Designing a nanobody against a phage XkdN-like protein

The target is a phage XkdN-like protein, possibly a single domain of it. The binding site is mostly helical, with some loop residues, and mixes exposed aromatic side chains with several acidic ones.

Target sequence: MQEAFYKENAKAFRERECSIAPRFQRDGKEMLWKIRAISQAENAEIWKKSGEDPKRYESMVLAASVVFPDLKGADLQDSYGVMGAENLLEKMLTAGEFASLQEAVEAVNQ

Starting nanobody (VHH, 113 residues): EVQLVESGGGVVQPGGSLRLSCVASRINFALWAMAWYRQTPGNQRDWLATISSGGDTRYADSVKGRFTVSRDNAKNTVYLQMNSLRPEDTALYYCRDLILGYWGQGTLVTVSS

Predicted starting complex, target first:
């Protein structure tokens, strides 16, 4: 029935807890990342805010998809000396960890 | 794993046209922006054009007015229509997805008499 497509009857966007960067730990236990799917409207807005720059778009899509850790947190950004969640990702992650995040974000949007 | 496969390259005379295709697999193609680049020997890859998931396009000044990027999301394909080709357009042409950052193998375009 068409009612299945109403927002209140649809399941929420997918979220996953993923291992992205094992070196972030608390009490010897790896802190998992929480990643969410984005809507097409969000994707279009990110494209616009990126100034249509491929490099900025890549980082901004990732930053928008991360639920945990809170990349918008001022204390976290300050600890790496950056402003902006996308700039934080580029500074805090190794190239391999960044690639792992890219794969997780792509996968959650299926 | 993600694959990007470019095709449509070849030898063409100056002033001619070619249409390149890039077929993507194992990626949510319709969601992500795509880009075209080209590379000559000994040089870095030069950005040429970008197309958003919604079809918005942007071009490098060197190709604006001559090249057109488009996409067919039903076929997981991005295209580069190249018109008014010049010898300096001779290069290996690559597509790239802008979420995972994969490159295709490239397709060779040669512009000469």

Numbering runs sequentially along each chain, with no antibody scheme applied. All structures and changes in binding here are computed predictions, and none has been measured. Each round makes one mutation in the baseline, the best binder so far.

Round 1. Problem: The binder's S53, in CDR2, only grazes target Q40 and N43. Suppose someone swaps in S53T. Is that a predicted upgrade for binding? Solution: No, a large downgrade, and the baseline stays. The variant cannot be placed reliably on the target. The faint original contacts do not explain why an added methyl group costs so much.

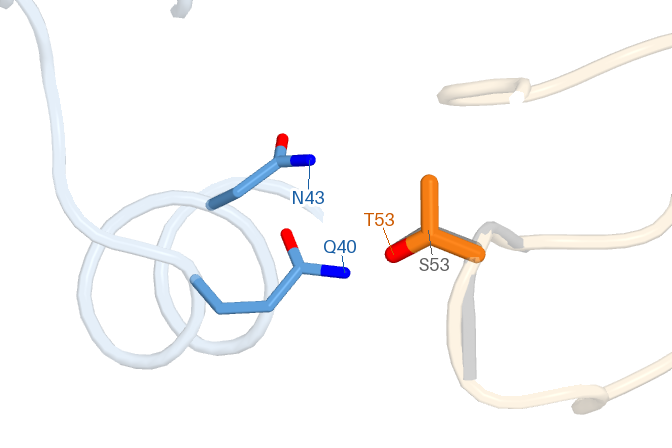
S53T is laid onto the earlier pose near target Q40 and N43, with the old side chain gray, the new one orange and target residues blue. Here and below, any dashes link polar atoms that lie close in one sampled model; a bond that most other predictions lack is treated as absent in the text.

Round 2. Problem: In CDR1, L31 lies against target N43 and N109, and its backbone hydrogen-bonds to N43. Pick the word for the L31W variant's predicted binding: stronger or weaker? Solution: Much weaker, so leucine stays. No trustworthy complex emerges. Tryptophan's broad ring system may be too bulky to fit beside these asparagines.

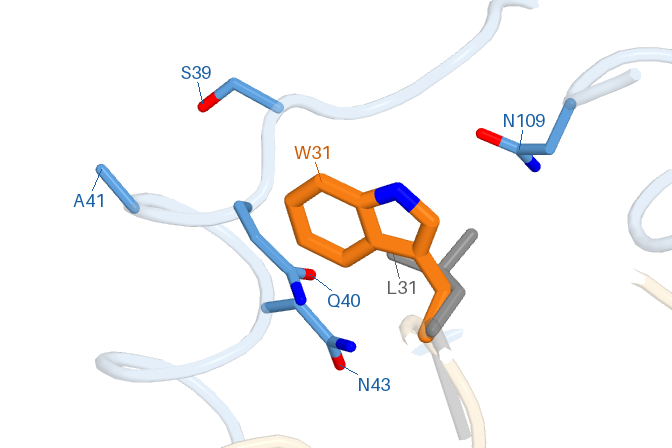
L31W is overlaid on the earlier pose among target Q40, N43 and N109.

Round 3. Problem: I27, also in CDR1, rests against target E106. If I27N goes into the binder, is the modelled complex more or less stable? Solution: Far less stable, and the mutation is dropped. The variant's placement is uncertain. Isoleucine may cover the carbon stem of the glutamate, or support its own loop, in a way that polar asparagine cannot.

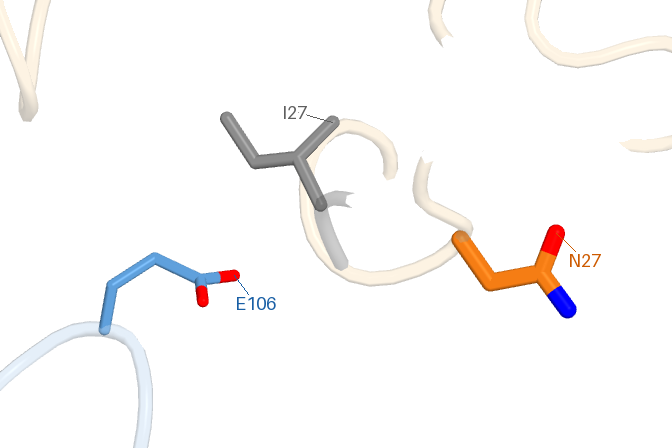
I27N is superimposed on the earlier pose beside target E106.

Round 4. Problem: T50, in CDR2, contacts target W47. Does T50M compromise predicted binding relative to the baseline? Solution: No, it is a large improvement and becomes the baseline. Methionine keeps target W47 and also reaches E52, D53 and P54. Nearby, the binder's own W47 meets target E52, binder D56 meets target W47, and binder R58 hydrogen-bonds to that tryptophan's backbone, although I99 leaves target V61. The long, flexible side chain probably fills space that threonine leaves empty.

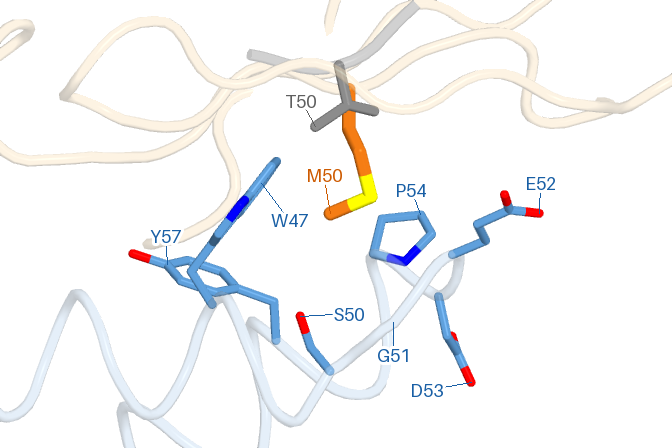
T50M is shown with target W47, E52, D53 and P54.

Round 5. Problem: The binder's W32, in CDR1, leans on target E106 and N109. Would W32L count as affinity-maturing in the prediction? Solution: No, it erodes predicted affinity severely and is set aside. There is no dependable pose to inspect. Leucine is hydrophobic too, so the ring's size or flat shape may be what matters.

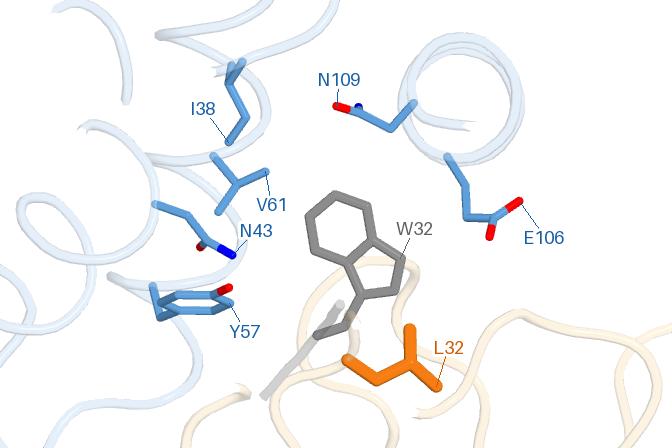
W32L is laid onto the earlier pose near target V61, E106 and N109.

Round 6. Problem: Take the same W32, still against target E106 and N109, and try W32T. Is that an expected upgrade? Solution: No, a large downgrade, so tryptophan remains. Again the binding geometry is unresolved. Neither an aliphatic nor a small polar side chain substitutes, which suggests the large ring supports the interface or CDR1 itself.

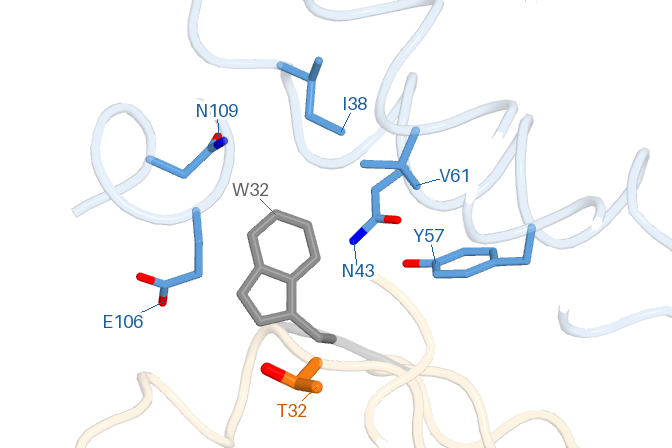
W32T is overlaid on the earlier pose near target V61, E106 and N109.

Round 7. Problem: In CDR3, L98 sits against target P54, Y57 and E58. Is predicted binding stronger or weaker with L98V? Solution: Much weaker, and the baseline holds. Valine touches the same residues, but CDR1 contacts shift. Binder W32 gains target I38 and N43 and trades its packing against E106 for a hydrogen bond, while N28 loses Q110 and a backbone hydrogen bond to E106. The shorter side chain may fit less snugly, though the contacts alone do not account for so large a drop.

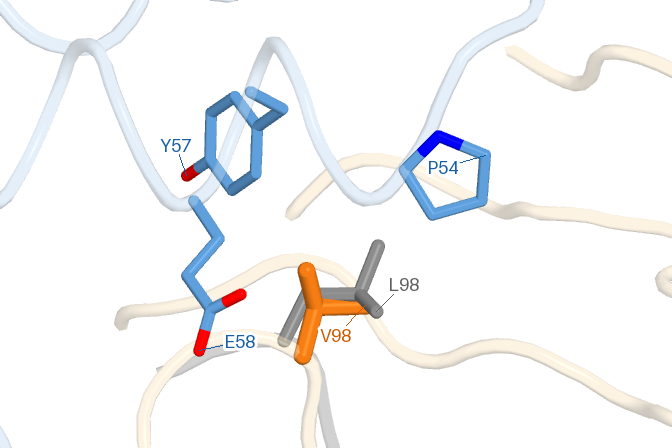
L98V is shown against target P54, Y57 and E58.

Round 8. Problem: The binder's L31 now touches target N109 and keeps its backbone hydrogen bond to N43. With L31P, is the computed complex more or less stable? Solution: More stable, and L31P joins T50M in the baseline. Proline retains the N43 bond but gives up N109. Binder A35 gains target P54, while N28 loses Q110 and hydrogen bonds to E106. The contacts offer no clear explanation; a compact residue may simply let CDR1 settle better.

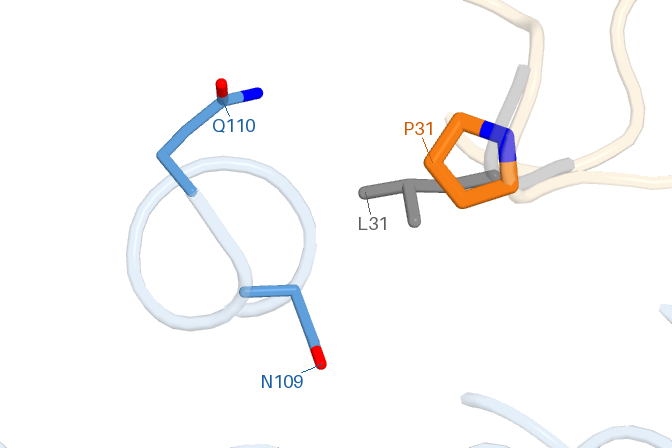
L31P is shown near target N109 and Q110.

Round 9. Problem: L100, in CDR3, nestles against target Q102, E103 and E106. Does L100I compromise predicted binding? Solution: Yes, it does, so leucine is kept. Isoleucine still touches E106 and makes a backbone hydrogen bond to Q102, and binder W32 gains target I38, but the packing against Q102 and E103 disappears. Branching closer to the backbone probably matches this helix surface less well.

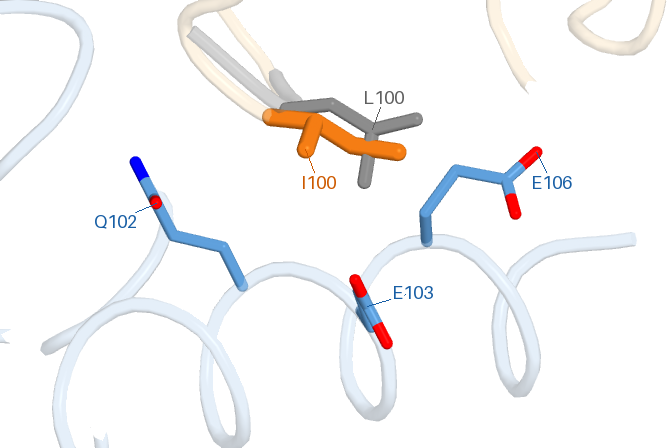
L100I is shown beside target Q102, E103 and E106.

Round 10. Problem: The binder's T57, in CDR2, has only a glancing contact with target W47. Is T57V predicted to mature affinity? Solution: No, predicted affinity stays about flat, and threonine stays. Valine is equally peripheral, and binder A35 loses target P54 at no evident cost. Exchanging a hydroxyl for a methyl seems to matter little this far out.

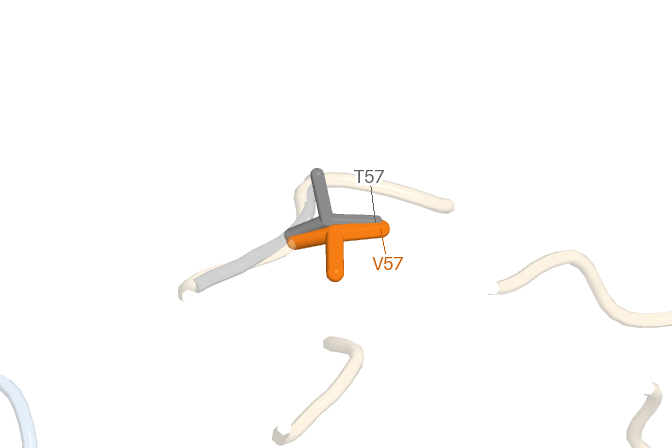
T57V is shown with no target residue close enough to draw.

Round 11. Problem: Return to binder L100, against target Q102, E103 and E106, and suppose it becomes L100F. Is that an upgrade in the model? Solution: No, a large downgrade, and it is discarded. Phenylalanine holds only E106. Binder I99 regains target V61, but A35 loses P54, M50 loses E52 and L98 loses E58. The rigid ring may nudge the whole binder out of position.

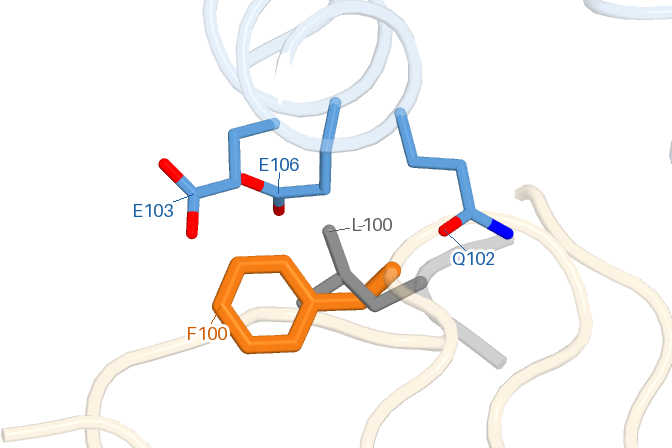
L100F is shown beside target Q102, E103 and E106.

Round 12. Problem: A35, at the end of the binder's CDR1, touches target P54. Which word fits the A35Q variant's expected binding, stronger or weaker? Solution: Far weaker, so alanine remains. The prediction settles on no convincing arrangement. A long polar side chain may find no room near the proline, or may disturb the nanobody's own packing.

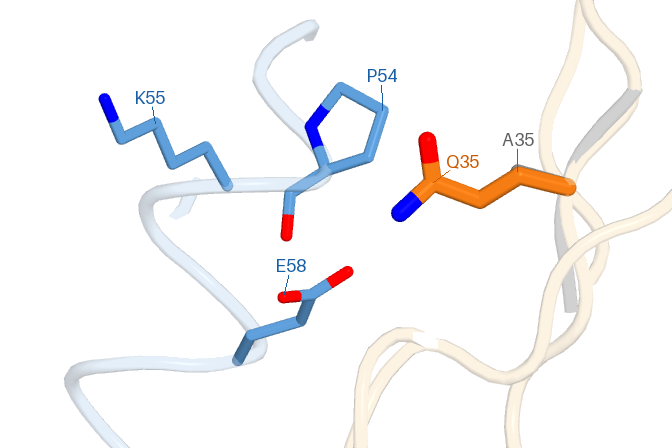
A35Q is superimposed on the earlier pose near target P54, K55 and E58.

Round 13. Problem: Binder L100 still meets target Q102, E103 and E106. If L100A goes in, is the predicted complex more or less stable? Solution: Much less stable, and the baseline is unchanged. Alanine reaches only E106. Binder I99 gains target Y57 and V61, but A35 loses P54, M50 loses E52 and D53, and D97 comes close to the like-charged E106. With smaller, larger and differently branched replacements all faring worse, leucine's particular shape appears to matter.

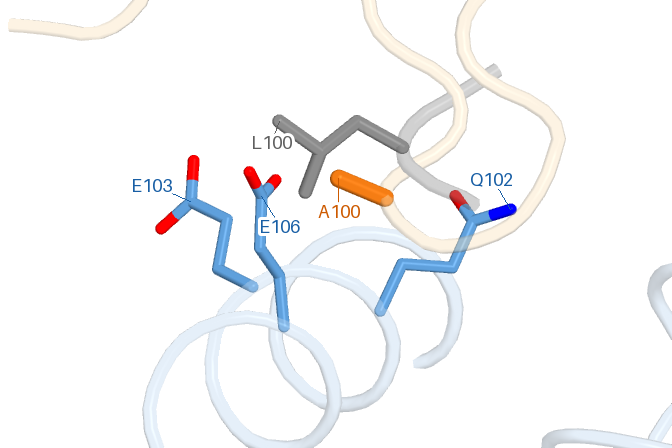
L100A is shown beside target Q102, E103 and E106.

Round 14. Problem: The binder's P31 makes a backbone hydrogen bond to target N43. Does P31V compromise computed binding? Solution: No, it roughly matches the baseline, and proline is retained. Valine keeps the N43 bond; binder N28 gains hydrogen bonds to target E106, while A35 loses P54. Since valine does about as well, compactness is a likelier reason for proline's earlier gain than its ring.

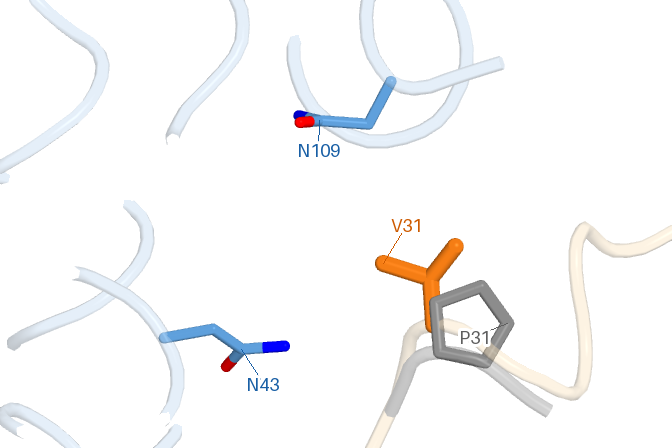
P31V is shown near target N43 and N109.

Round 15. Problem: The binder's Y102, in CDR3, just brushes target E103. Would Y102R be an affinity-maturing change in the model? Solution: Yes, it raises predicted affinity and enters the baseline. Arginine forms a salt bridge with E103, with no other contacts changing. Its length and positive charge probably turn a marginal contact into a useful one.

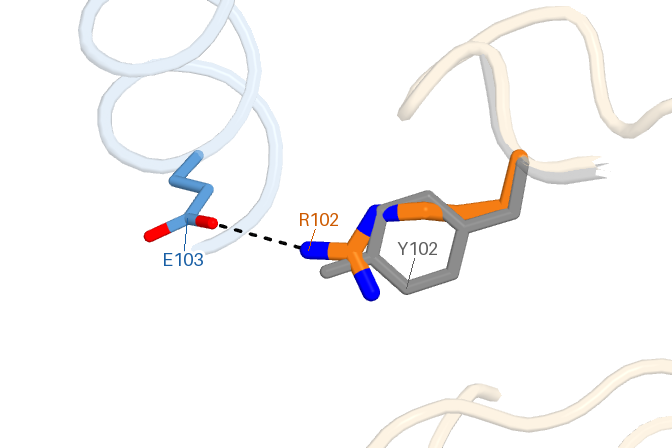
Y102R is shown with target E103.

Round 16. Problem: A33, in the binder's CDR1, is tucked against target W47 and Y57. Suppose someone swaps in A33Y. Is that a predicted upgrade? Solution: No, a large downgrade, so alanine is kept. No credible docked structure results. The target's aromatic rings probably leave room for a methyl group but not for another ring.

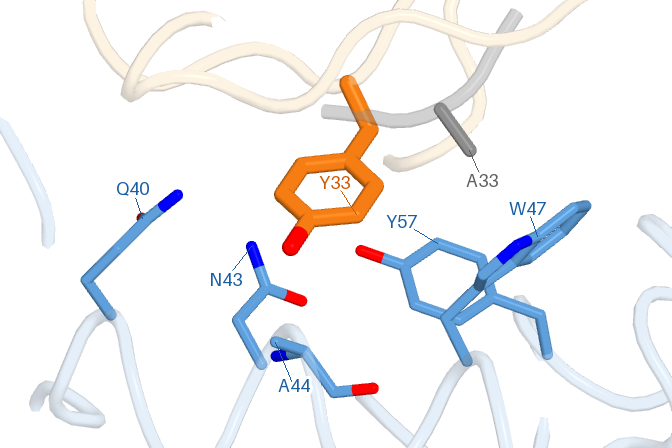
A33Y is laid onto the earlier pose among target N43, W47 and Y57.

The best design carries L31P, T50M and Y102R. It is predicted to bind far better than the starting nanobody, and its interface is modelled with confidence.

Final sequence: EVQLVESGGGVVQPGGSLRLSCVASRINFAPWAMAWYRQTPGNQRDWLAMISSGGDTRYADSVKGRFTVSRDNAKNTVYLQMNSLRPEDTALYYCRDLILGRWGQGTLVTVSS

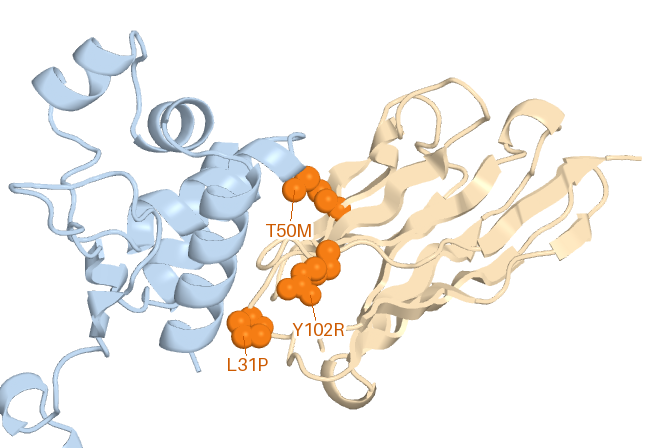
The whole final complex has the target in pale blue, the binder in pale orange and the side chains that differ from the start as orange spheres.

So what does this target want? Around its W47, P54 and Y57, the predictions favor close nonpolar packing: a long, flexible methionine at binder position 50, leucine at 98, and small alanines at 33 and 35. Along the helix bearing target E103, E106 and N109, they favor isoleucine at binder position 27, tryptophan at 32 and leucine at 100. Binder position 31 does best with a compact proline or valine, its backbone hydrogen-bonded to target N43.

The predictions also favor positive charge facing the target's glutamates. Binder R102 pairs with E103, R96 with E58 and K64 with E52, though only the first pairing is tested by a mutation. They disfavor large side chains at binder positions 31, 33 and 35, smaller ones at 32 and 98, asparagine at 27, and each replacement tried at 100. Light contact is no guarantee of freedom, either: binder position 57 tolerates valine, but 53 is best left as serine.